# Mutating a minibinder against a DUF2789 protein

The target is a DUF2789 domain-containing protein from Gammaproteobacteria.

Target sequence: METFQHNLKSLFSQLGLNNTQEYIEQFIAEHRLTEKQSIFDADFWHPAQKQFLRESHDQDSDWCEVVNEFDVLLRARTLSPSE

Starting binder: SPEEEARRRHFRETAALARPLARSVHKTIRAGRATEKIVRDILETFRGIAGLAGDEELYEEARREVEGEKSPLEKARAVRKHIWKLLERLEKLQ

Structure prediction before any mutation:
Amino acid sequence: METFQHNLKSLFSQLGLNNTQEYIEQFIAEHRLTEKQSIFDADFWHPAQKQFLRESHDQDSDWCEVVNEFDVLLRARTLSPSE
Amino acid sequence: SPEEEARRRHFRETAALARPLARSVHKTIRAGRATEKIVRDILETFRGIAGLAGDEELYEEARREVEGEKSPLEKARAVRKHIWKLLERLEKLQ
């Protein structure tokens, strides 16, 4: 069992993205999900990224928990960095 | 204000109860151990947490899916889905 931060870094690497803390924070700030949007259908994903996320969900993979936490984070109010 | 801080703390504490349940349900699903009894027990725990959140409607949605024609595995997946929906709503209430 790894921390959420470690698992989120791994998820970004798996999606082919930069996985530094700074990049992840910027990504979250810039890519917000509204109540009606699905993380699996978001327009900012490459098709291969969408397929990975959807398959991870459908297969009840080890990725499910970090993807669910990420989904929550993409909908949360952005907190001040000085926290 | 002190009232807003207490409310935010309450929702954080409620989310802290919901996360272990979500993890437990996911492990049950991955192990292939979902049964009708396990689903009922999970749903009853979820009812308590949803009640703390003031979201009885979300519990009722989960109960209706559990009462449908679904396998225990599919029912466990439905409850997992609703736990994460509750977590989403709790995060927005902070």

All structures and binding outcomes here are computational estimates, and none has been measured.

## Round 1: R8E, R77H, Q94W

Binder Arg77 forms a salt bridge with target Asp60, while binder Arg8 and Gln94 make no steady contact. The predicted verdict is greatly reduced binding, so the starting design stays. The variant has no reliable bound position. Losing the salt bridge may contribute, but the three mutations cannot be separated.

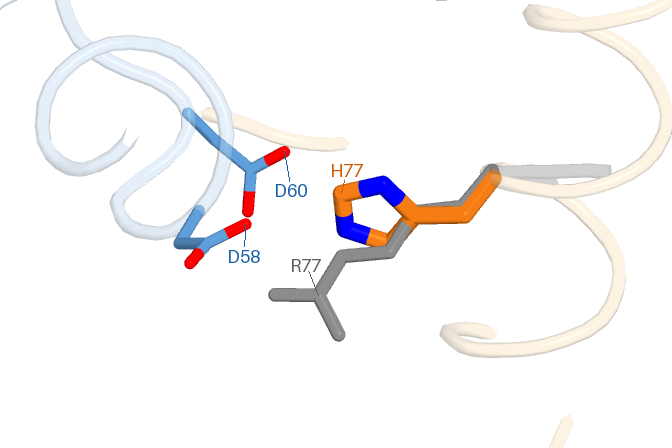
R77H overlaid on the earlier pose near target Asp58 and Asp60, with the old side chain gray, the new one orange and target residues blue. Throughout, dashed lines are the polar contacts of just the one model drawn; only those that persist from model to model count as bonds in the text.

## Round 2: Q94Y

This mutation changes only the binder's last residue, Gln94, which has no lasting target partner. The variant is predicted to underperform the starting design and is dropped. Its placement becomes uncertain, which the contacts don't explain.

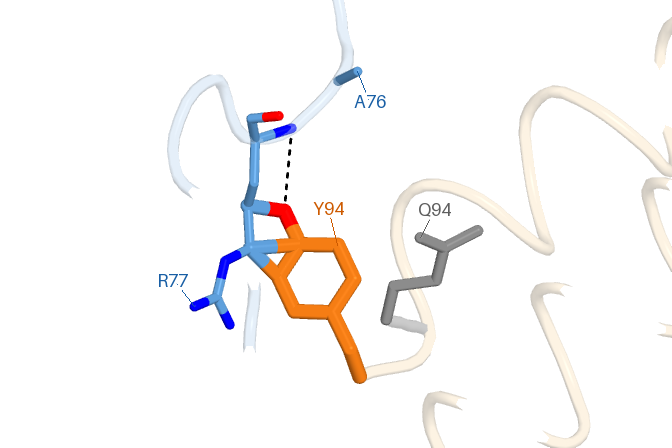
Q94Y with target Ala76 and Arg77.

## Round 3: H26R, I29L, K92A

Binder His26 lies against target Asp60, Cys64 and Glu65 and hydrogen-bonds to the Ser61 backbone. Binder Ile29 also touches Asp60, and binder Lys92 grazes target Glu35 and Arg75. Should these mutations be adopted, the target is expected to be held far more weakly, so they are left out. No convincing complex emerges, possibly because arginine cannot reproduce the histidine ring's compact fit.

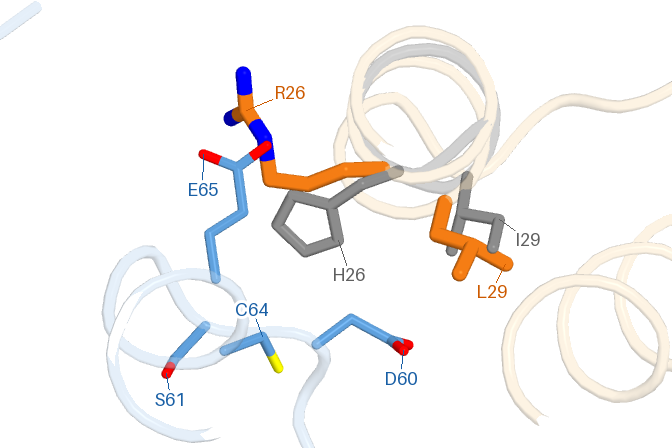
H26R and I29L overlaid on the earlier pose, with target Asp60, Ser61, Cys64 and Glu65.

## Round 4: E88R

Binder Glu88 rests against target Arg75. The prediction is that E88R strengthens binding, making this the best design so far. Arg88 forms a salt bridge with target Asp71 and packs against Val72 and Arg75, while binder Arg19 adds packing against target Glu69. Reaching Asp71 and covering Val72 probably outweigh the repulsion from Arg75.

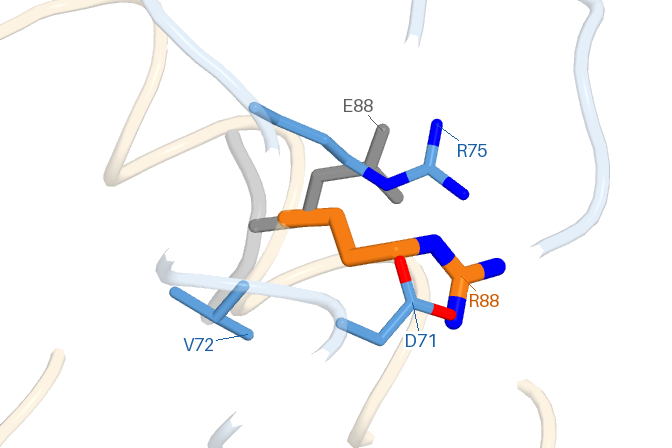
E88R with target Asp71, Val72 and Arg75.

## Round 5: R19L, H26R, W84F

In the binder, Arg19 pairs with target Glu69, His26 sits against the target's Asp60 to Glu65 stretch, and Trp84 covers target Asn68, Glu69 and Val72. With all three altered, the modelled grip loosens sharply, and none is kept. The binder cannot be placed reliably. Removing a charge, replacing one ring and shrinking another could each contribute.

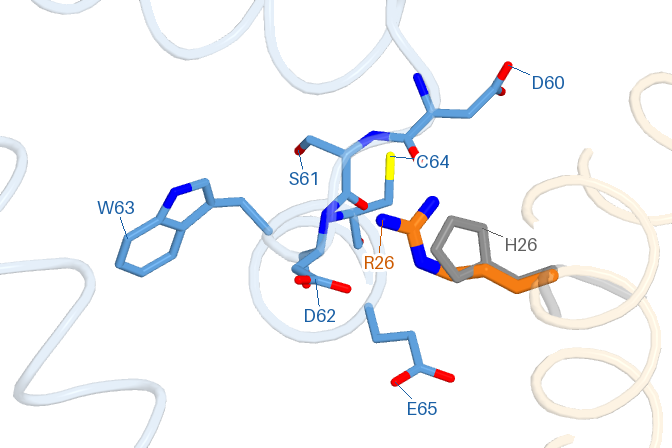
H26R overlaid on the earlier pose, with target Asp60 through Glu65.

## Round 6: R30Y, W84K, L87V

Binder Arg30 packs along the target's Asp60 to Asp62 loop, hydrogen-bonding to the Asp60 backbone and forming a salt bridge with Asp62. Binder Trp84 covers the target helix around Val72, which binder Leu87 only brushes. Predicted affinity turns out far lower, so the set is discarded. There is no dependable pose, but losing both a charge pair and a broad aromatic surface is a plausible cause.

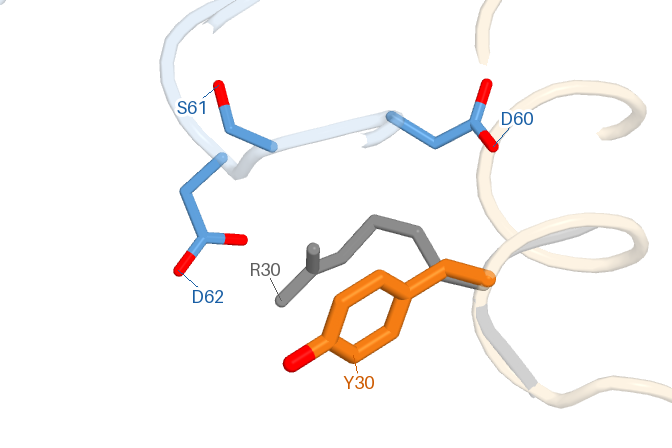
R30Y overlaid on the earlier pose, with target Asp60, Ser61 and Asp62.

## Round 7: R88H

Binder Arg88 bridges to target Asp71 and lies against Val72 and Arg75. The computed verdict on R88H is much reduced binding, so arginine stays. His88 still touches Val72 and Arg75 but loses Asp71. Histidine is shorter and mostly neutral, which suggests that reach and positive charge matter here.

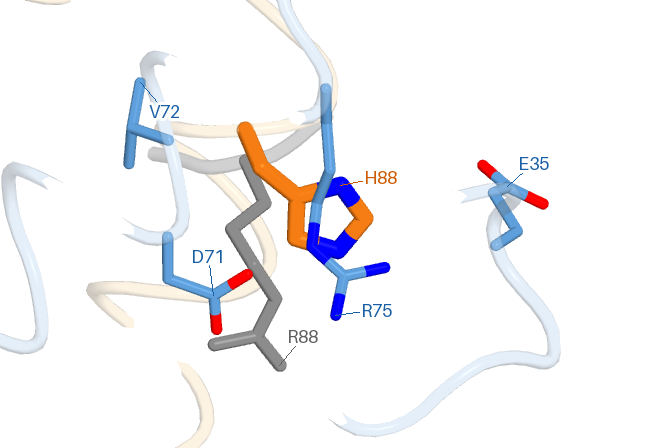
R88H with target Glu35, Asp71, Val72 and Arg75.

## Round 8: R19Y, V39A, A78V

Binder Arg19 packs against target Glu69 and pairs with its charge; binder Val39 and Ala78 have no steady target contact. The variant is predicted to underperform the best design so far and is set aside. Tyr19 only grazes target Val72, Ala39 and Val78 gain no partner, and binder Arg23 picks up packing against target Glu65. The lost salt bridge is the likeliest cost, though the other mutations could affect the fold.

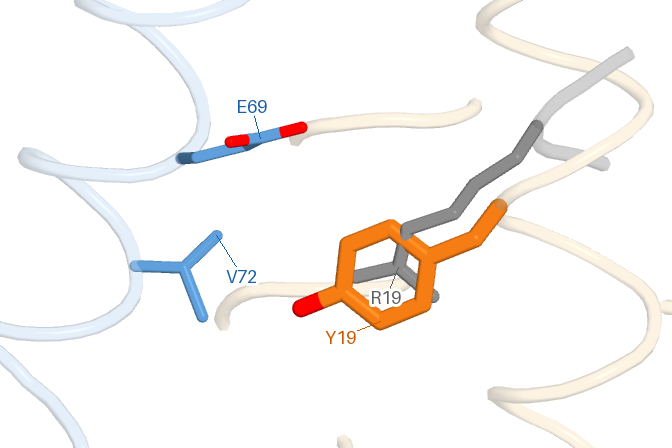
R19Y with target Glu69 and Val72.

## Round 9: R19H

Here binder Arg19, the partner of target Glu69, changes alone. With R19H, the target is expected to be held much more weakly, so Arg19 remains. His19 makes no steady contact, and renewed packing of binder Arg23 against target Glu65 apparently cannot replace the Glu69 interaction.

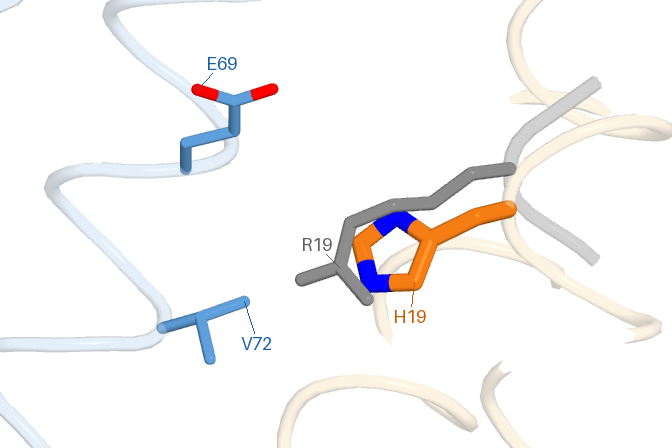
R19H with target Glu69 and Val72.

## Round 10: R19H, R88K

Binder Arg19 and Arg88 pair with target Glu69 and Asp71, respectively. The prediction is that these mutations weaken binding greatly, and both arginines stay. His19 now hydrogen-bonds to Glu69, while Lys88 keeps the Asp71 salt bridge but loses target Val72. Since R19H alone carries a large predicted cost, this says little about lysine.

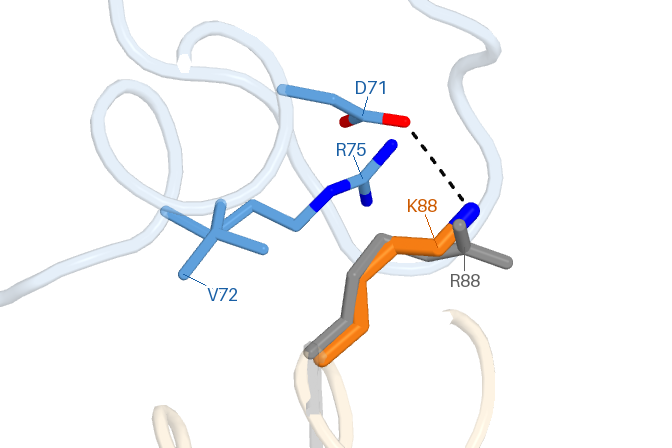
R88K with target Asp71, Val72 and Arg75.

## Round 11: F11I, R23H, E91A

On the binder, Phe11 has no steady target contact, Arg23 only brushes target Glu65, and Glu91 rests on target Val72. These mutations tighten the modelled grip, giving a new best design so far. His23 packs against Glu65 and hydrogen-bonds to it, Ala91 meets target Ala76, and Ile11 stays out of contact. A small, uncharged residue may suit the nonpolar spot by Ala76, but no single mutation can take the credit.

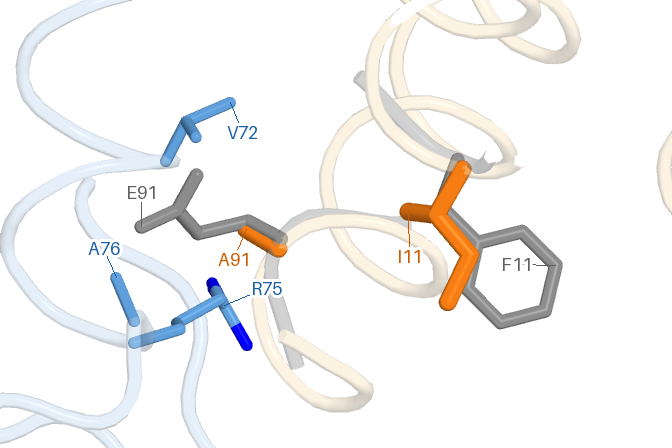
E91A and F11I with target Val72, Arg75 and Ala76.

## Round 12: H23R, K92A

Binder His23, hydrogen-bonded to target Glu65, returns to arginine, and binder Lys92, now against target Arg75, becomes alanine. Predicted affinity turns out higher, and both mutations carry forward. Arg23 only skims Glu65, Ala92 lightly touches target Arg75 and Arg77, and binder Arg89 gains a salt bridge with target Glu35. Removing a positive charge beside two target arginines may help, although K92A is not tested alone.

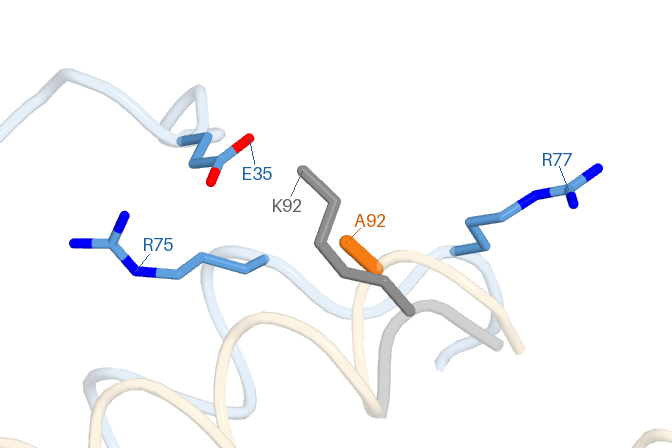
K92A with target Glu35, Arg75 and Arg77.

## Round 13: L87H

Binder Leu87 makes only glancing contact with target Val72. The predicted verdict on L87H is greatly reduced binding, so leucine stays. His87 actually packs against Val72, so lost contact is no explanation. A polar ring may be poorly tolerated in this nonpolar setting.

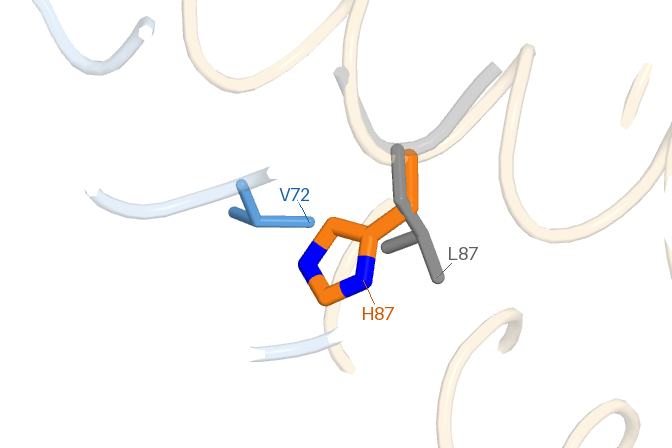
L87H with target Val72.

## Round 14: I29L, G48S, K85E

Binder Ile29 touches target Asp60, while binder Gly48 and Lys85 have no steady partner. The variant is computed to underperform the best design so far and is dropped. Leu29 keeps the Asp60 contact and the other two gain none, but binder Arg89 loses its bridge to target Glu35. Glu85, one helical turn away, might compete for that arginine.

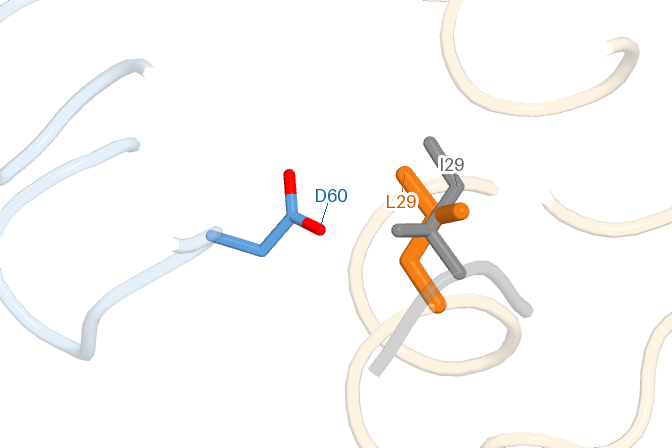
I29L with target Asp60.

## Round 15: A91F, A92W

Binder Ala91 sits against target Val72 and Ala76, its backbone hydrogen-bonded to that of target Arg77. Binder Ala92 grazes target Arg75 and Arg77. Should both become aromatic, the target is expected to be held more weakly, so the alanines remain. Phe91 reaches target Val72 and Leu79, and Trp92 reaches target Thr34, Glu35 and Arg75. However, the backbone hydrogen bond disappears, as do binder Arg89's salt bridge and binder His26's contact with target Glu65. The added bulk probably prevents a close approach.

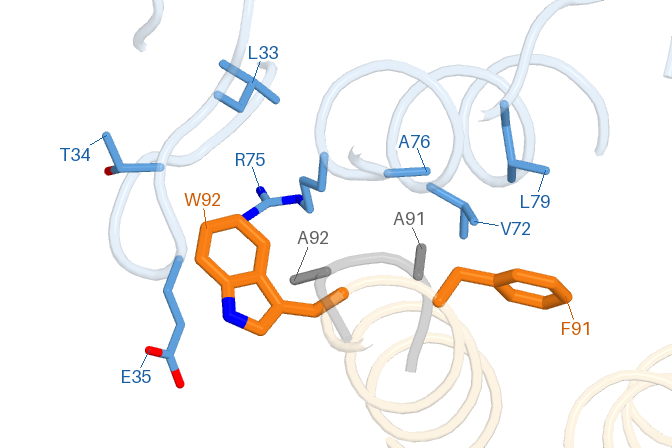
A91F and A92W with target Thr34, Glu35, Val72, Arg75, Ala76 and Leu79.

## Round 16: W84N

Binder Trp84 spans target Asn68, Glu69 and Val72. The prediction is that W84N weakens binding greatly, so tryptophan stays. Asn84 touches only Asn68, with a hydrogen bond, and binder Arg19 loses Glu69, which pairs with binder Arg23 instead. A small polar group apparently cannot replace the broad indole ring.

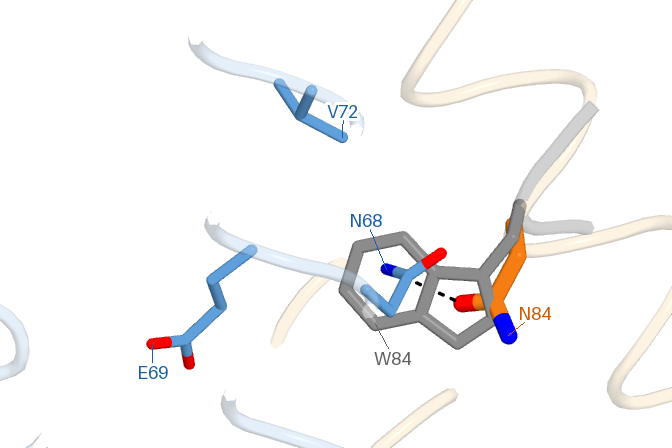
W84N with target Asn68, Glu69 and Val72.

## Round 17: H26R, I29L, R30K

Binder His26, Ile29 and Arg30 all touch target Asp60, and His26 and Arg30 hydrogen-bond to that loop's backbone. Altering them loosens the modelled grip greatly, and the mutations are not kept. Arg26 forms a salt bridge with target Glu65 and Lys30 keeps the one with Asp62, but Leu29 loses contact and both backbone hydrogen bonds vanish. This loop seems to need shape and hydrogen bonding as well as opposite charge.

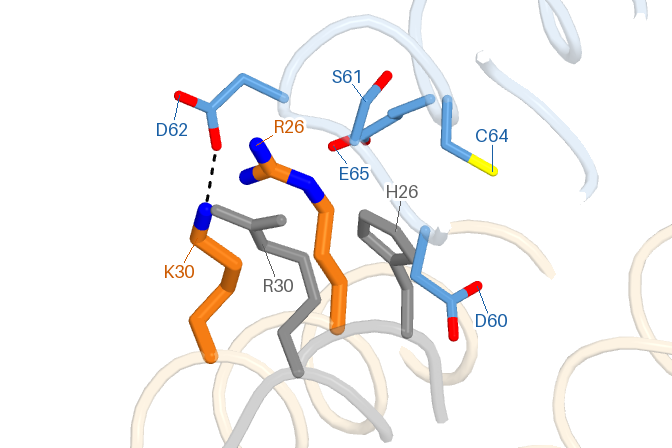
H26R and R30K with target Asp60, Ser61, Asp62, Cys64 and Glu65.

## The resulting design

The best design overall comes from round 12. It carries F11I, E88R, E91A and K92A and is predicted to bind far better than the start.

Final binder: SPEEEARRRHIRETAALARPLARSVHKTIRAGRATEKIVRDILETFRGIAGLAGDEELYEEARREVEGEKSPLEKARAVRKHIWKLLRRLAALQ

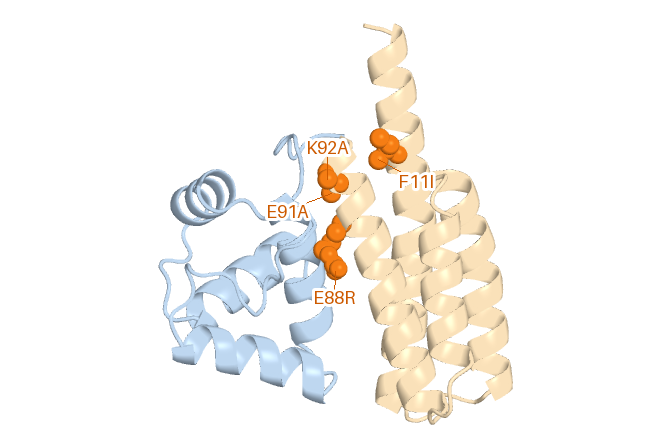
The final complex, with the target pale blue, the binder pale orange and the side chains that differ from the start as orange spheres.

## What this target wants from a binder

The predictions favor long, positive side chains facing the target's acidic residues. Single mutations support binder Arg19 at target Glu69 and binder Arg88 at target Asp71. In the final model, binder Arg77 and Arg80 also pair with target Asp60, and binder Arg89 with target Glu35. At the target's Asp60 loop, binder His26, Ile29 and Arg30 are favored as a group, supplying close packing and hydrogen bonds to the backbone.

Around target Val72, the predictions favor a broad aromatic at binder position 84, nonpolar leucine at 87 and, on evidence from combined mutations, small uncharged residues at 91 and 92. They disfavor histidine at 19, 87 or 88, a small polar residue at 84, and paired bulky rings at 91 and 92, even where those replacements make new contacts.